# Designing a minibinder for a MalT-like TPR protein

The target is MalT-like TPR region domain-containing protein.

Target sequence: MHHLLTTGQEGAHRRSIRLLDLSAALAQQGRLEEAIHWGMEALKSLEQTRSPRVLQRAIAVEHLLQPWRGESLLTPFTEHLAQLKASLSRGLPVSVAERRAE

Starting binder: SPLRELLEAITKELGGYVSNVSVTMTKDGGVYITIETNDDIVITFVSPKVSEETLERKIEEFERLAKELRKELSDEEVEDELIFFLIESFSSLQ

In silico complex, binder last:
């Protein structure tokens, strides 16, 4: 797996980027439930692929979602992303638990 | 026209990433952009009313960004970053 990217794996990385972009565009239109649905699908794929590029895009999309940060619908996305940031950074200490609590 | 220039710029820089692009003006004077990816994801975003001057400035920024990114990134990576620039740039208009 880690040594070889198949066409399906490369497609999953690019699809995750596209789903995150779709999420951002939907949020701009005020379609927050749909935006979160696709954002969560992208984060699920990120856990499997461990792509730094997809992680960076997810962080950028989270910044675009800040106007809605008080909405409860956004919480699963921000919490899952926090867990992924800690997991993919390797060697993060206790702060993983702190990010999860946020 | 700035809309035609925007469509041409997107088509020029993203032709390898997308299977279809449309740019139209909304009734309120905004810009409606639809990008269909080659894996059947359709991304649509819309700005509120925007001046021709602002559109022209955004087109120039888009083209400048594309030129700079191609110095460091693959065509696929450039295309991905440009899509995000469009989403970010038009979402923050007025």
């Amino acid at each position: 797996m880690h040594h070889l990217l198949t066409t399906g794996q490369e497609g999953a990385h690019r699809r995750s980027i596209r789903l995150l972009d779709l999420s951002a565009a939907l949020a701009q239109q005020g379609r927050l439930e749909e935006a979160i649905h696709w954002g969560m699908e992208a984060l699920k794929s990120l856990e499997q692929t461990r792509s730094p590029r997809v992680l960076q895009r997810a962080i950028a999309v989270e910044h675009l979602l800040q106007p809605w940060r008080g909405e409860s619908l956004l919480t699963p996305f921000t919490e899952h992303l926090a867990q992924l940031k800690a997991s993919l950074s390797r060697g993060l200490p206790v702060s993983v638990a702190e990010r999860r609590a946020e | 026209s700035p809309l035609r220039e925007l469509l041409e710029a997107i088509t020029k820089e993203l032709g390898g990433y997308v299977s279809n692009v449309s740019v139209t003006m909304t009734k309120d004077g905004g810009v409606y952009i639809t990008i269909e990816t080659n894996d059947d994801i359709v991304i649509t975003f819309v700005s509120p009313k925007v001046s021709e001057e602002t559109l022209e400035r955004k087109i120039e920024e888009f083209e400048r960004l594309a030129k700079e990114l191609r110095k460091e990134l693959s065509d696929e990576e450039v295309e991905d970053e440009l899509i995000f620039f469009l989403i970010e740039s038009f979402s923050s208009l007025q």

Every structure and binding outcome here is computed, and none is measured.

## Aspartate 39 to glutamine, phenylalanine 45 to tyrosine, glutamate 76 to aspartate, glutamate 88 to leucine

The parent, our best design so far, is the starting binder. Its Asp39 forms a salt bridge with target Arg18, Glu76 contacts target Arg14, Phe45 grazes the target, and Glu88 has no steady partner. Does this candidate outperform it?

No, it is predicted to underperform. The binder shifts, and Gln39 and Leu88 reach target Arg14 and Leu64. Asp76 disengages and several contacts with target Arg18 vanish, probably outweighing the gains.

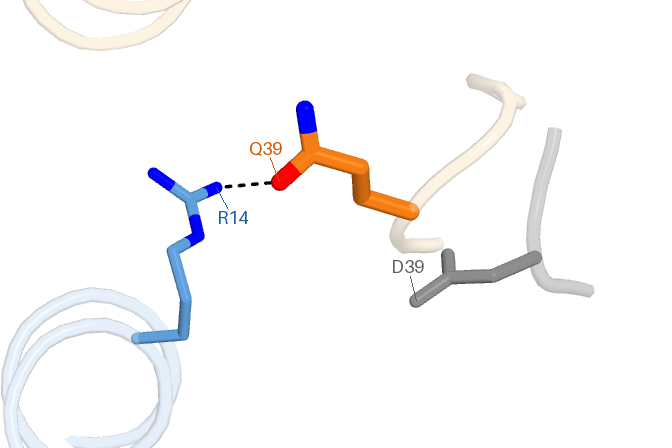
Aspartate 39 (gray) to glutamine (orange) beside target Arg14 (blue), with the old binder overlaid on the new pose. In every panel, a dashed line is a polar contact in that particular model; the discussion ignores those that don't recur across predictions.

## Valine 42 to phenylalanine, glutamate 76 to arginine, glutamate 81 to glutamine, glutamate 88 to aspartate

Binder Val42 brushes target Leu22, while Glu76 and Glu81 engage target Arg14 and Arg57. What happens to the favourability of binding?

It falls sharply in the prediction, with no reliable placement of the binder. Removing acids and adding a positive charge near target arginines may spoil the charge match.

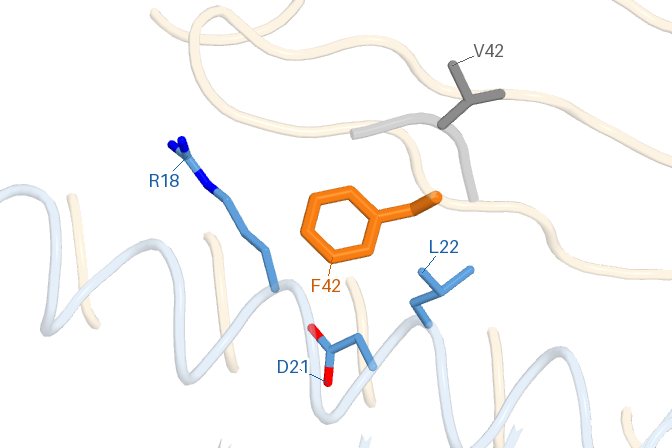
Valine 42 to phenylalanine near target Leu22, overlaid on the parent's pose.

## Asparagine 38 to aspartate, valine 42 to methionine, threonine 44 to isoleucine, phenylalanine 84 to glutamate

Binder Asn38 and the Thr44 backbone hydrogen-bond to target Arg18 and Gln29, respectively. Phe84 rests against target Arg57, Ala60 and Leu64. What follows for binding?

Predicted binding becomes much weaker, and the pose is uncertain. One suspect is Glu84, which brings charge to a largely nonpolar patch.

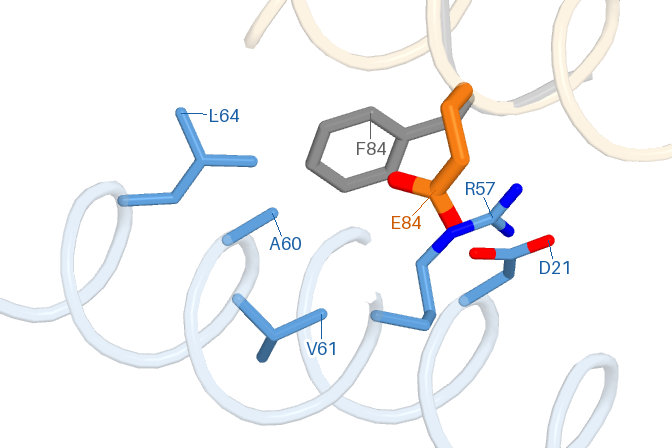
Phenylalanine 84 to glutamate near target Ala60 and Leu64, in the parent's pose.

## Phenylalanine 45 to tyrosine, valine 46 to threonine, glutamate 77 to alanine, phenylalanine 84 to histidine

Binder Phe45 and Val46 skim target Gln29, Glu77 leans on target Arg53, and Phe84 covers the nonpolar patch. How would you characterise the effect?

It is strongly unfavourable for modelled binding, leaving no trustworthy pose. Histidine keeps a ring but is more polar, so it may cover that patch poorly.

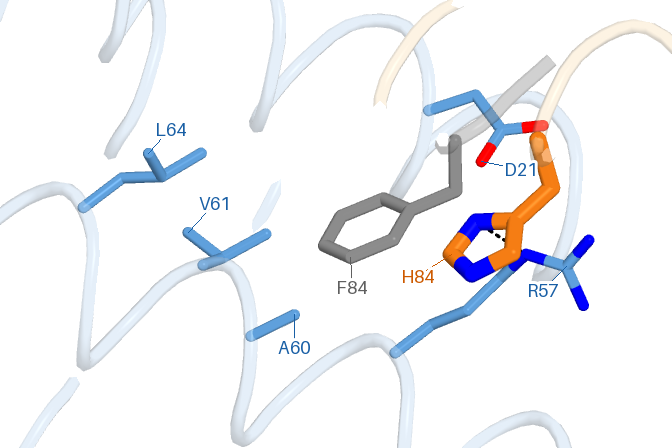
Phenylalanine 84 to histidine near target Arg57, Ala60 and Leu64.

## Isoleucine 41 to phenylalanine, threonine 44 to lysine, glutamate 76 to methionine, serine 91 to aspartate

Binder Ile41 nestles against target Arg18, Leu19 and Leu22. Thr44, Glu76 and Ser91 hydrogen-bond to target Gln29, Arg14 and Gln28, respectively. Better, worse or a tie?

Far worse, the prediction says, and no clear arrangement emerges. Phenylalanine may crowd the target helix, though any of the substitutions could contribute.

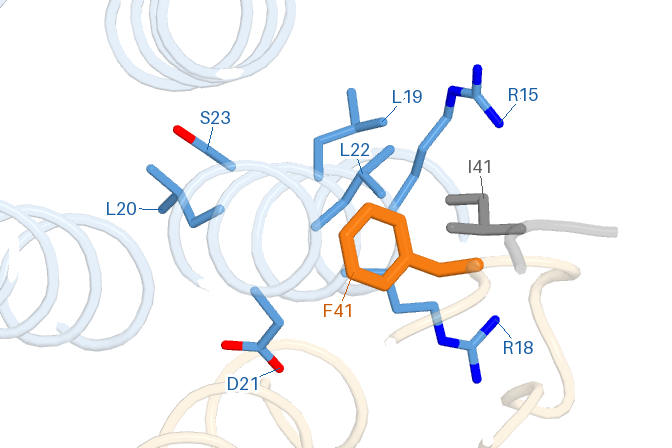
Isoleucine 41 to phenylalanine near target Arg18, Leu19 and Leu22, in the parent's pose.

## Isoleucine 43 to lysine, glutamate 76 to glutamine, glutamate 88 to tyrosine

Binder Ile43 lies against target Asp21 and Leu22, Glu76 meets target Arg14, and Glu88 lacks a partner. Does this candidate beat the parent?

No, it is expected to bind far worse, and its position is unresolved. Lysine could pair with target Asp21, but burying its charge beside Leu22 probably costs more.

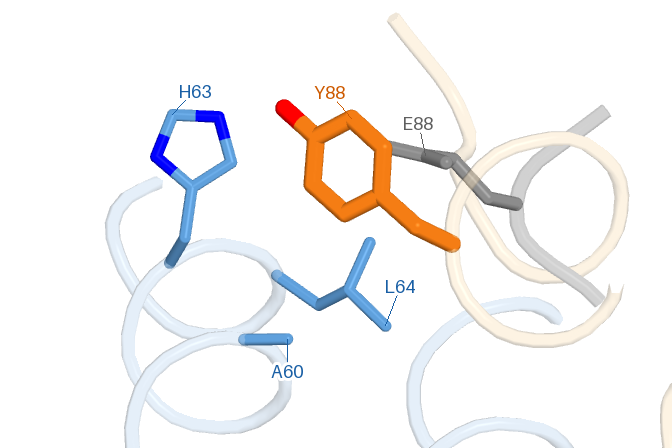
Glutamate 88 to tyrosine near target His63 and Leu64.

## Threonine 37 to valine, aspartate 39 to threonine, glutamate 88 to aspartate

Binder Thr37 and Asp39 both touch target Arg18, while Glu88 is unengaged. Does binding become more favourable or less?

Less, as computed. Val37 keeps its contact and Asp88 reaches target Leu64, but Thr39 holds nothing steadily. The missing salt bridge is a plausible cause.

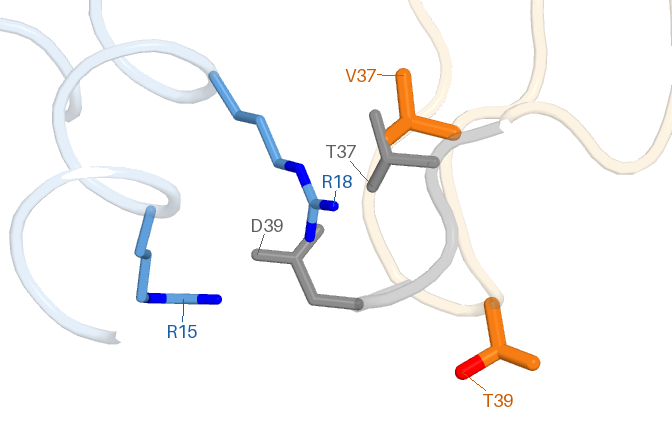
Threonine 37 to valine and aspartate 39 to threonine near target Arg15 and Arg18.

## Asparagine 38 to methionine, valine 42 to glycine, isoleucine 43 to valine, glutamate 77 to aspartate

Binder Asn38 and Glu77 contact target Arg18 and Arg53, while Val42 and Ile43 sit on a strand beside target Leu22. What is the consequence for binding?

It is predicted to weaken greatly, with no dependable pose. Glycine may loosen the strand, and the smaller Val43 may pack less well.

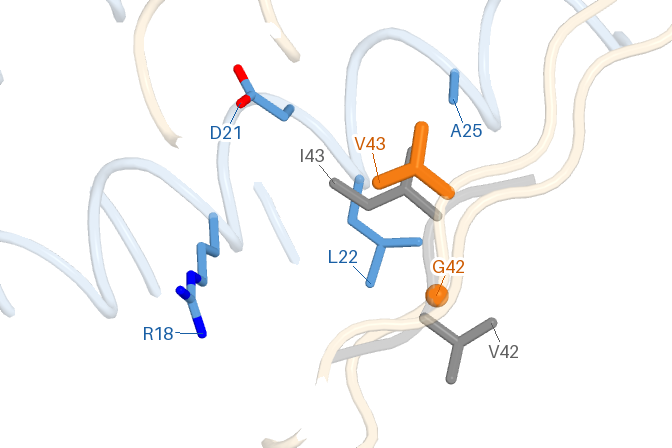
Isoleucine 43 to valine and valine 42 to glycine near target Asp21 and Leu22.

## Phenylalanine 45 to isoleucine, glutamate 76 to aspartate, glutamate 79 to methionine, glutamate 81 to lysine

Binder Phe45 and Glu79 make only glancing contacts. Glu76 touches target Arg14, and Glu81 pairs with target Arg57. Is the effect favourable, unfavourable or neutral?

Modelled binding suffers badly, and the binder cannot be placed reliably. Lys81 plausibly turns attraction to target Arg57 into repulsion.

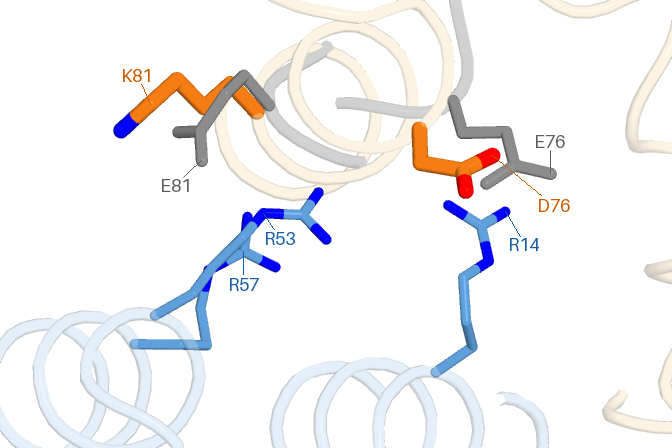
Glutamate 76 to aspartate and glutamate 81 to lysine near target Arg14 and Arg57, in the parent's pose.

## Valine 21 to alanine, threonine 26 to leucine, isoleucine 43 to leucine, glutamate 77 to aspartate

Binder Val21 and Thr26 have no lasting target contacts. Ile43 touches target Asp21 and Leu22, and Glu77 touches target Arg53. Is this candidate better, worse or level?

Its predicted binding is worse. Asp77 gains a salt bridge to target Arg53, but Leu43 loses target Asp21 and binder Asn38 loses its hydrogen bond. These mixed changes leave the cause unclear.

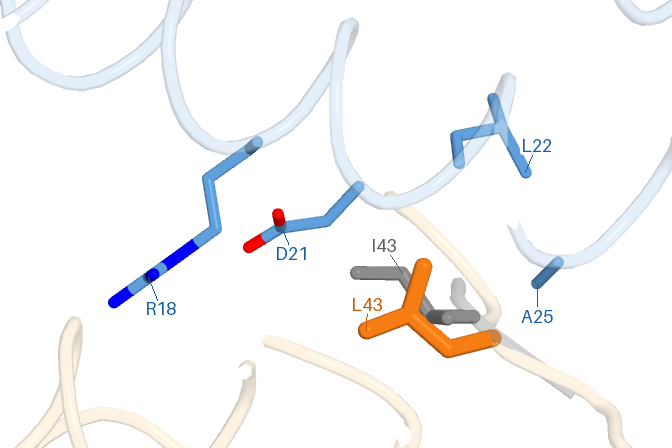
Isoleucine 43 to leucine near target Asp21 and Leu22.

## Tyrosine 17 to glutamate, threonine 37 to glutamine, isoleucine 41 to tyrosine, glutamate 77 to aspartate

Binder Tyr17 rests on target Arg14, Thr37 and Ile41 on target Arg18, and Glu77 on target Arg53. Does this candidate outperform the parent?

No, it falls short in the prediction. Glu17 bridges to target Arg14 and Arg18, and Gln37 and Tyr41 hydrogen-bond to the latter. However, binder Asp39 loses its salt bridge and position 41 leaves target Leu19 and Leu22, which may cost more.

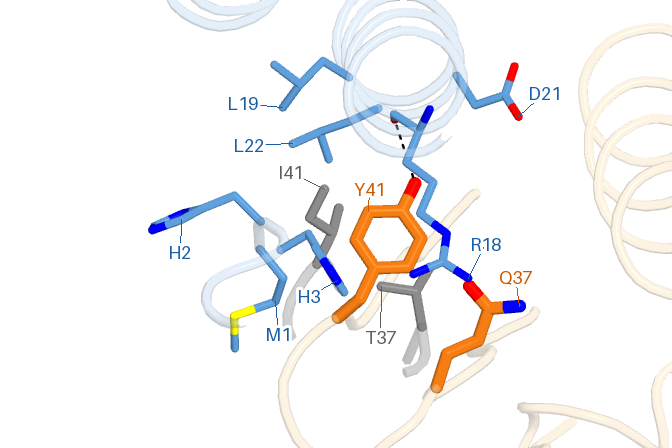
Isoleucine 41 to tyrosine and threonine 37 to glutamine near target Arg18 and Leu22.

## Asparagine 38 to aspartate, aspartate 39 to tyrosine, isoleucine 41 to asparagine, isoleucine 87 to glutamine

Binder Asn38, Asp39 and Ile41 gather around target Arg18, and Ile87 touches target Asp21. How does the favourability of binding respond?

It drops steeply in the model, without a credible pose. Removing a salt-bridging acid and two nonpolar side chains together is the likely reason.

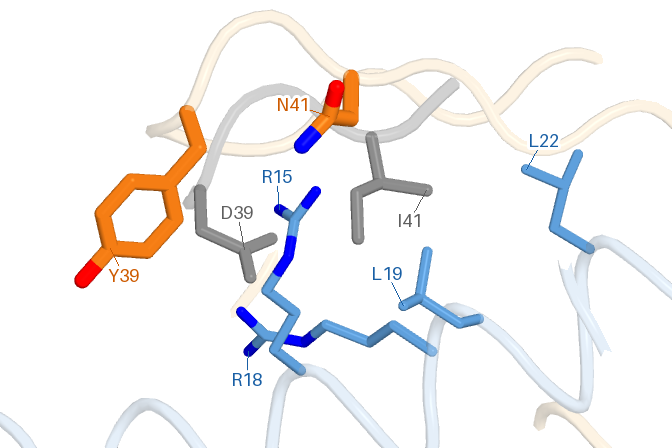
Isoleucine 41 to asparagine and aspartate 39 to tyrosine near target Arg18, in the parent's pose.

## Phenylalanine 45 to arginine, glutamate 81 to glutamine, isoleucine 87 to asparagine, serine 91 to isoleucine

Binder Glu81, Ile87 and Ser91 contact target Arg57, Asp21 and Gln28, respectively, with Phe45 at the margin. What does this do to binding?

Expected binding becomes far weaker, and the geometry is doubtful. A more positive binder probably suits this arginine-rich surface poorly.

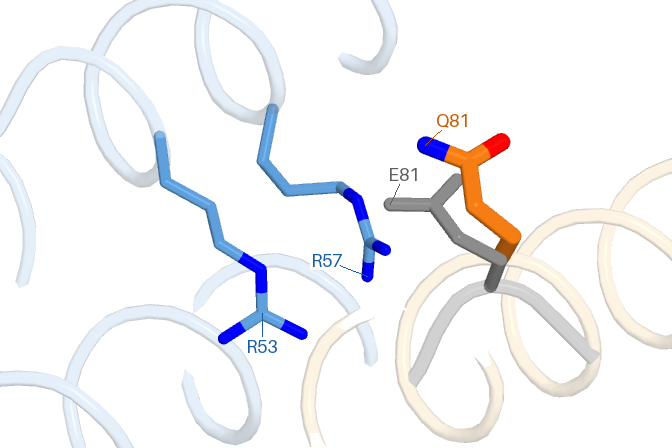
Glutamate 81 to glutamine near target Arg53 and Arg57, in the parent's pose.

## Asparagine 38 to aspartate, isoleucine 43 to histidine, glutamate 79 to glutamine, isoleucine 87 to aspartate

Both binder isoleucines touch target Asp21, Asn38 bonds to target Arg18, and Glu79 grazes target Arg14. How should we describe the effect?

Computed binding suffers severely, with no settled pose. Asp87 may repel target Asp21, so where an acid goes seems to matter.

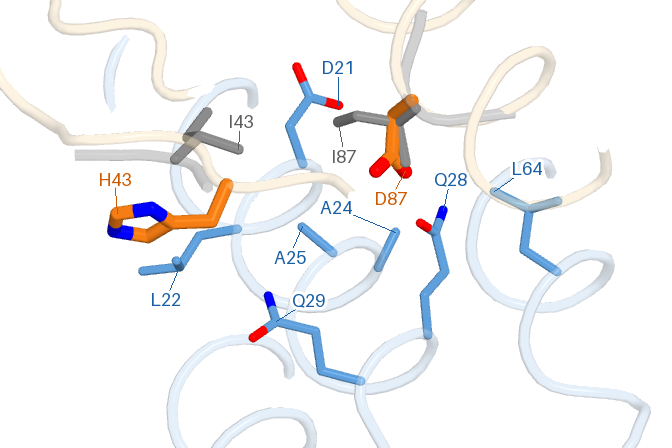
Isoleucine 87 to aspartate and isoleucine 43 to histidine near target Asp21, in the parent's pose.

## Aspartate 39 to serine, threonine 44 to valine, glutamate 77 to arginine

Binder Asp39, Thr44 and Glu77 meet target Arg18, Gln29 and Arg53, respectively. Would you call this better, worse or tied?

It is predicted to be far worse, with no convincing placement. Serine cannot form a salt bridge, and Arg77 probably repels target Arg53.

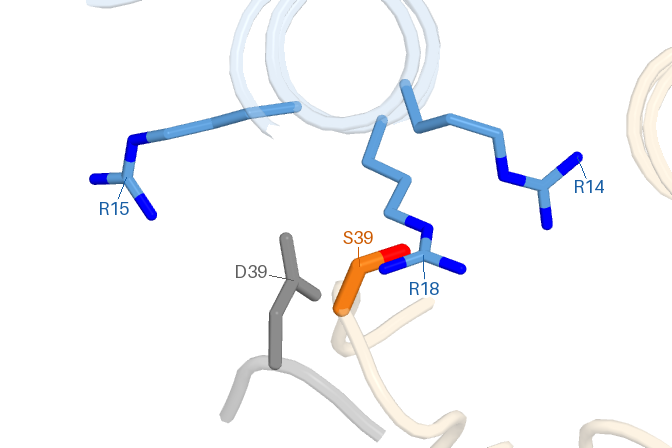
Aspartate 39 to serine near target Arg18, in the parent's pose.

## Tyrosine 17 to glutamate, asparagine 38 to proline, glutamate 77 to aspartate, aspartate 80 to glutamine

Binder Tyr17, Asn38 and Glu77 contact target Arg14, Arg18 and Arg53, respectively. Asp80 forms salt bridges with target Arg14 and Arg53. Does this candidate outdo the parent?

Yes, it is predicted to bind better and becomes the parent. Glu17 pairs with target Arg18, Asp77 with target Arg53, and Glu76 with target Arg14. These bridges may outweigh the bonds surrendered by Pro38 and Gln80. Glu17 and Asp77 also appear in a losing candidate, so context seems important.

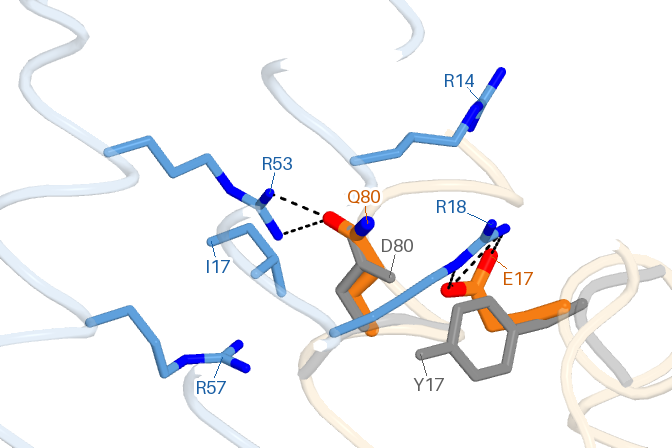
Aspartate 80 to glutamine and tyrosine 17 to glutamate near target Arg14, Arg18 and Arg53.

## Threonine 37 to leucine, phenylalanine 45 to leucine, serine 92 to alanine

Binder Thr37 lies against target Arg18, Phe45 skims target Ala25, Gln28 and Gln29, and Ser92 has no steady partner. Which way does the favourability of binding move?

It rises in the prediction, and all three substitutions carry forward. Leu45 and Ala92 touch the target only lightly. Leu37 and Pro38 both press against target Arg18, perhaps covering its hydrocarbon stem better, while binder Asp39 keeps only its salt bridge.

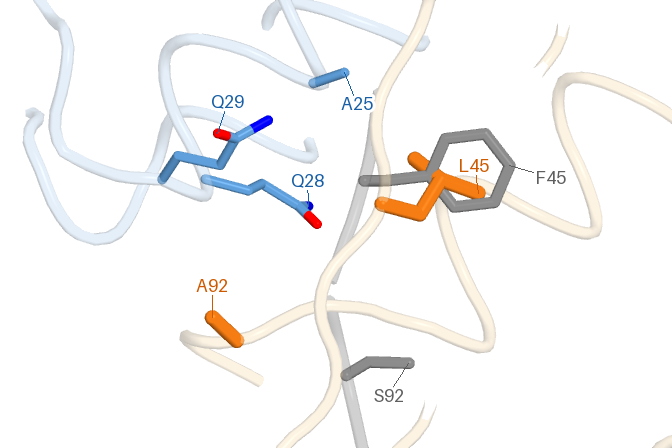
Phenylalanine 45 to leucine and serine 92 to alanine near target Ala25 and Gln28.

## Leucine 14 to valine, threonine 26 to leucine, aspartate 40 to glutamate, isoleucine 43 to leucine

Of these binder residues, only Ile43 steadily touches the target, at Asp21 and Leu22. What becomes of binding?

It is predicted to strengthen, and the substitutions are kept. Leu43 retains both contacts, binder Asp77 and Gln80 gain bonds to target Arg14, and Thr44 settles against target Gln29. The benefit may be indirect, since Leu26 and Leu43 also occur together in a losing candidate.

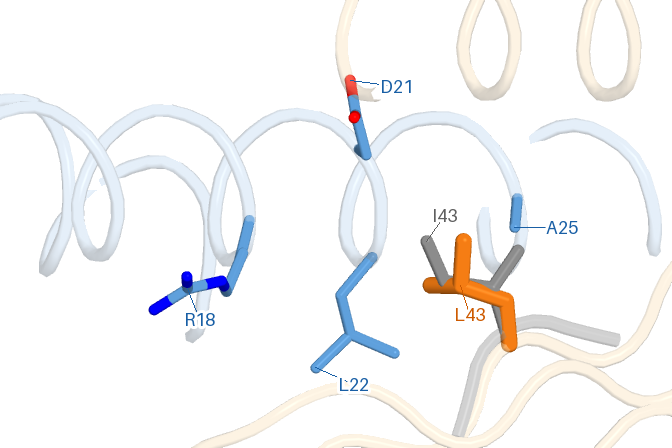
Isoleucine 43 to leucine near target Asp21, Leu22 and Ala25.

## What this target wants

That candidate is the best overall, predicted to bind far better than the starting design, with a confidently modelled interface.

Final binder: SPLRELLEAITKEVGGEVSNVSVTMLKDGGVYITIELPDEIVLTLVSPKVSEETLERKIEEFERLAKELRKELSDEDVEQELIFFLIESFSALQ

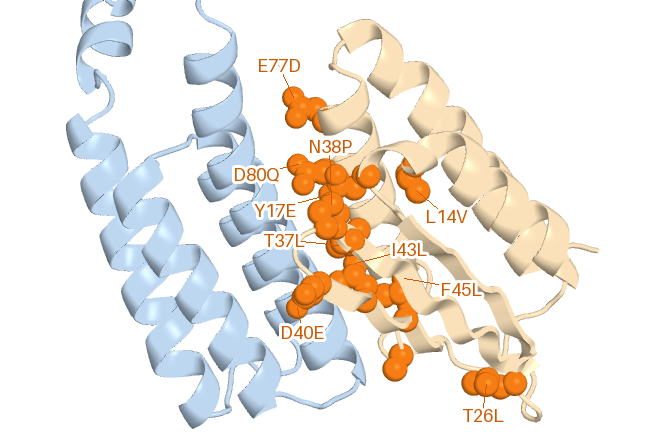
The final complex, with the target pale blue, the binder pale orange, and side chains changed from the start as orange spheres.

The predictions favour acids facing the target's arginines: binder Glu17 and Asp39 at Arg18, and binder Glu76, Asp77 and Glu81 among Arg14, Arg53 and Arg57. In that company, binder position 80 can be a neutral, hydrogen-bonding glutamine.

They also favour nonpolar packing, with binder Leu37, Pro38, Ile41, Leu43 and Ile87 along target Arg18, Asp21 and Leu22, and binder Phe84 over target Ala60, Val61 and Leu64. Binder Ser91 and the Thr44 backbone add hydrogen bonds to target Gln28 and Gln29.

They argue against replacing binder Asp39, placing positive charges at 76, 77 or 81, aromatic rings at 41, or polar side chains at 41, 43, 84 and 87. Because every candidate combines substitutions, each preference remains an inference.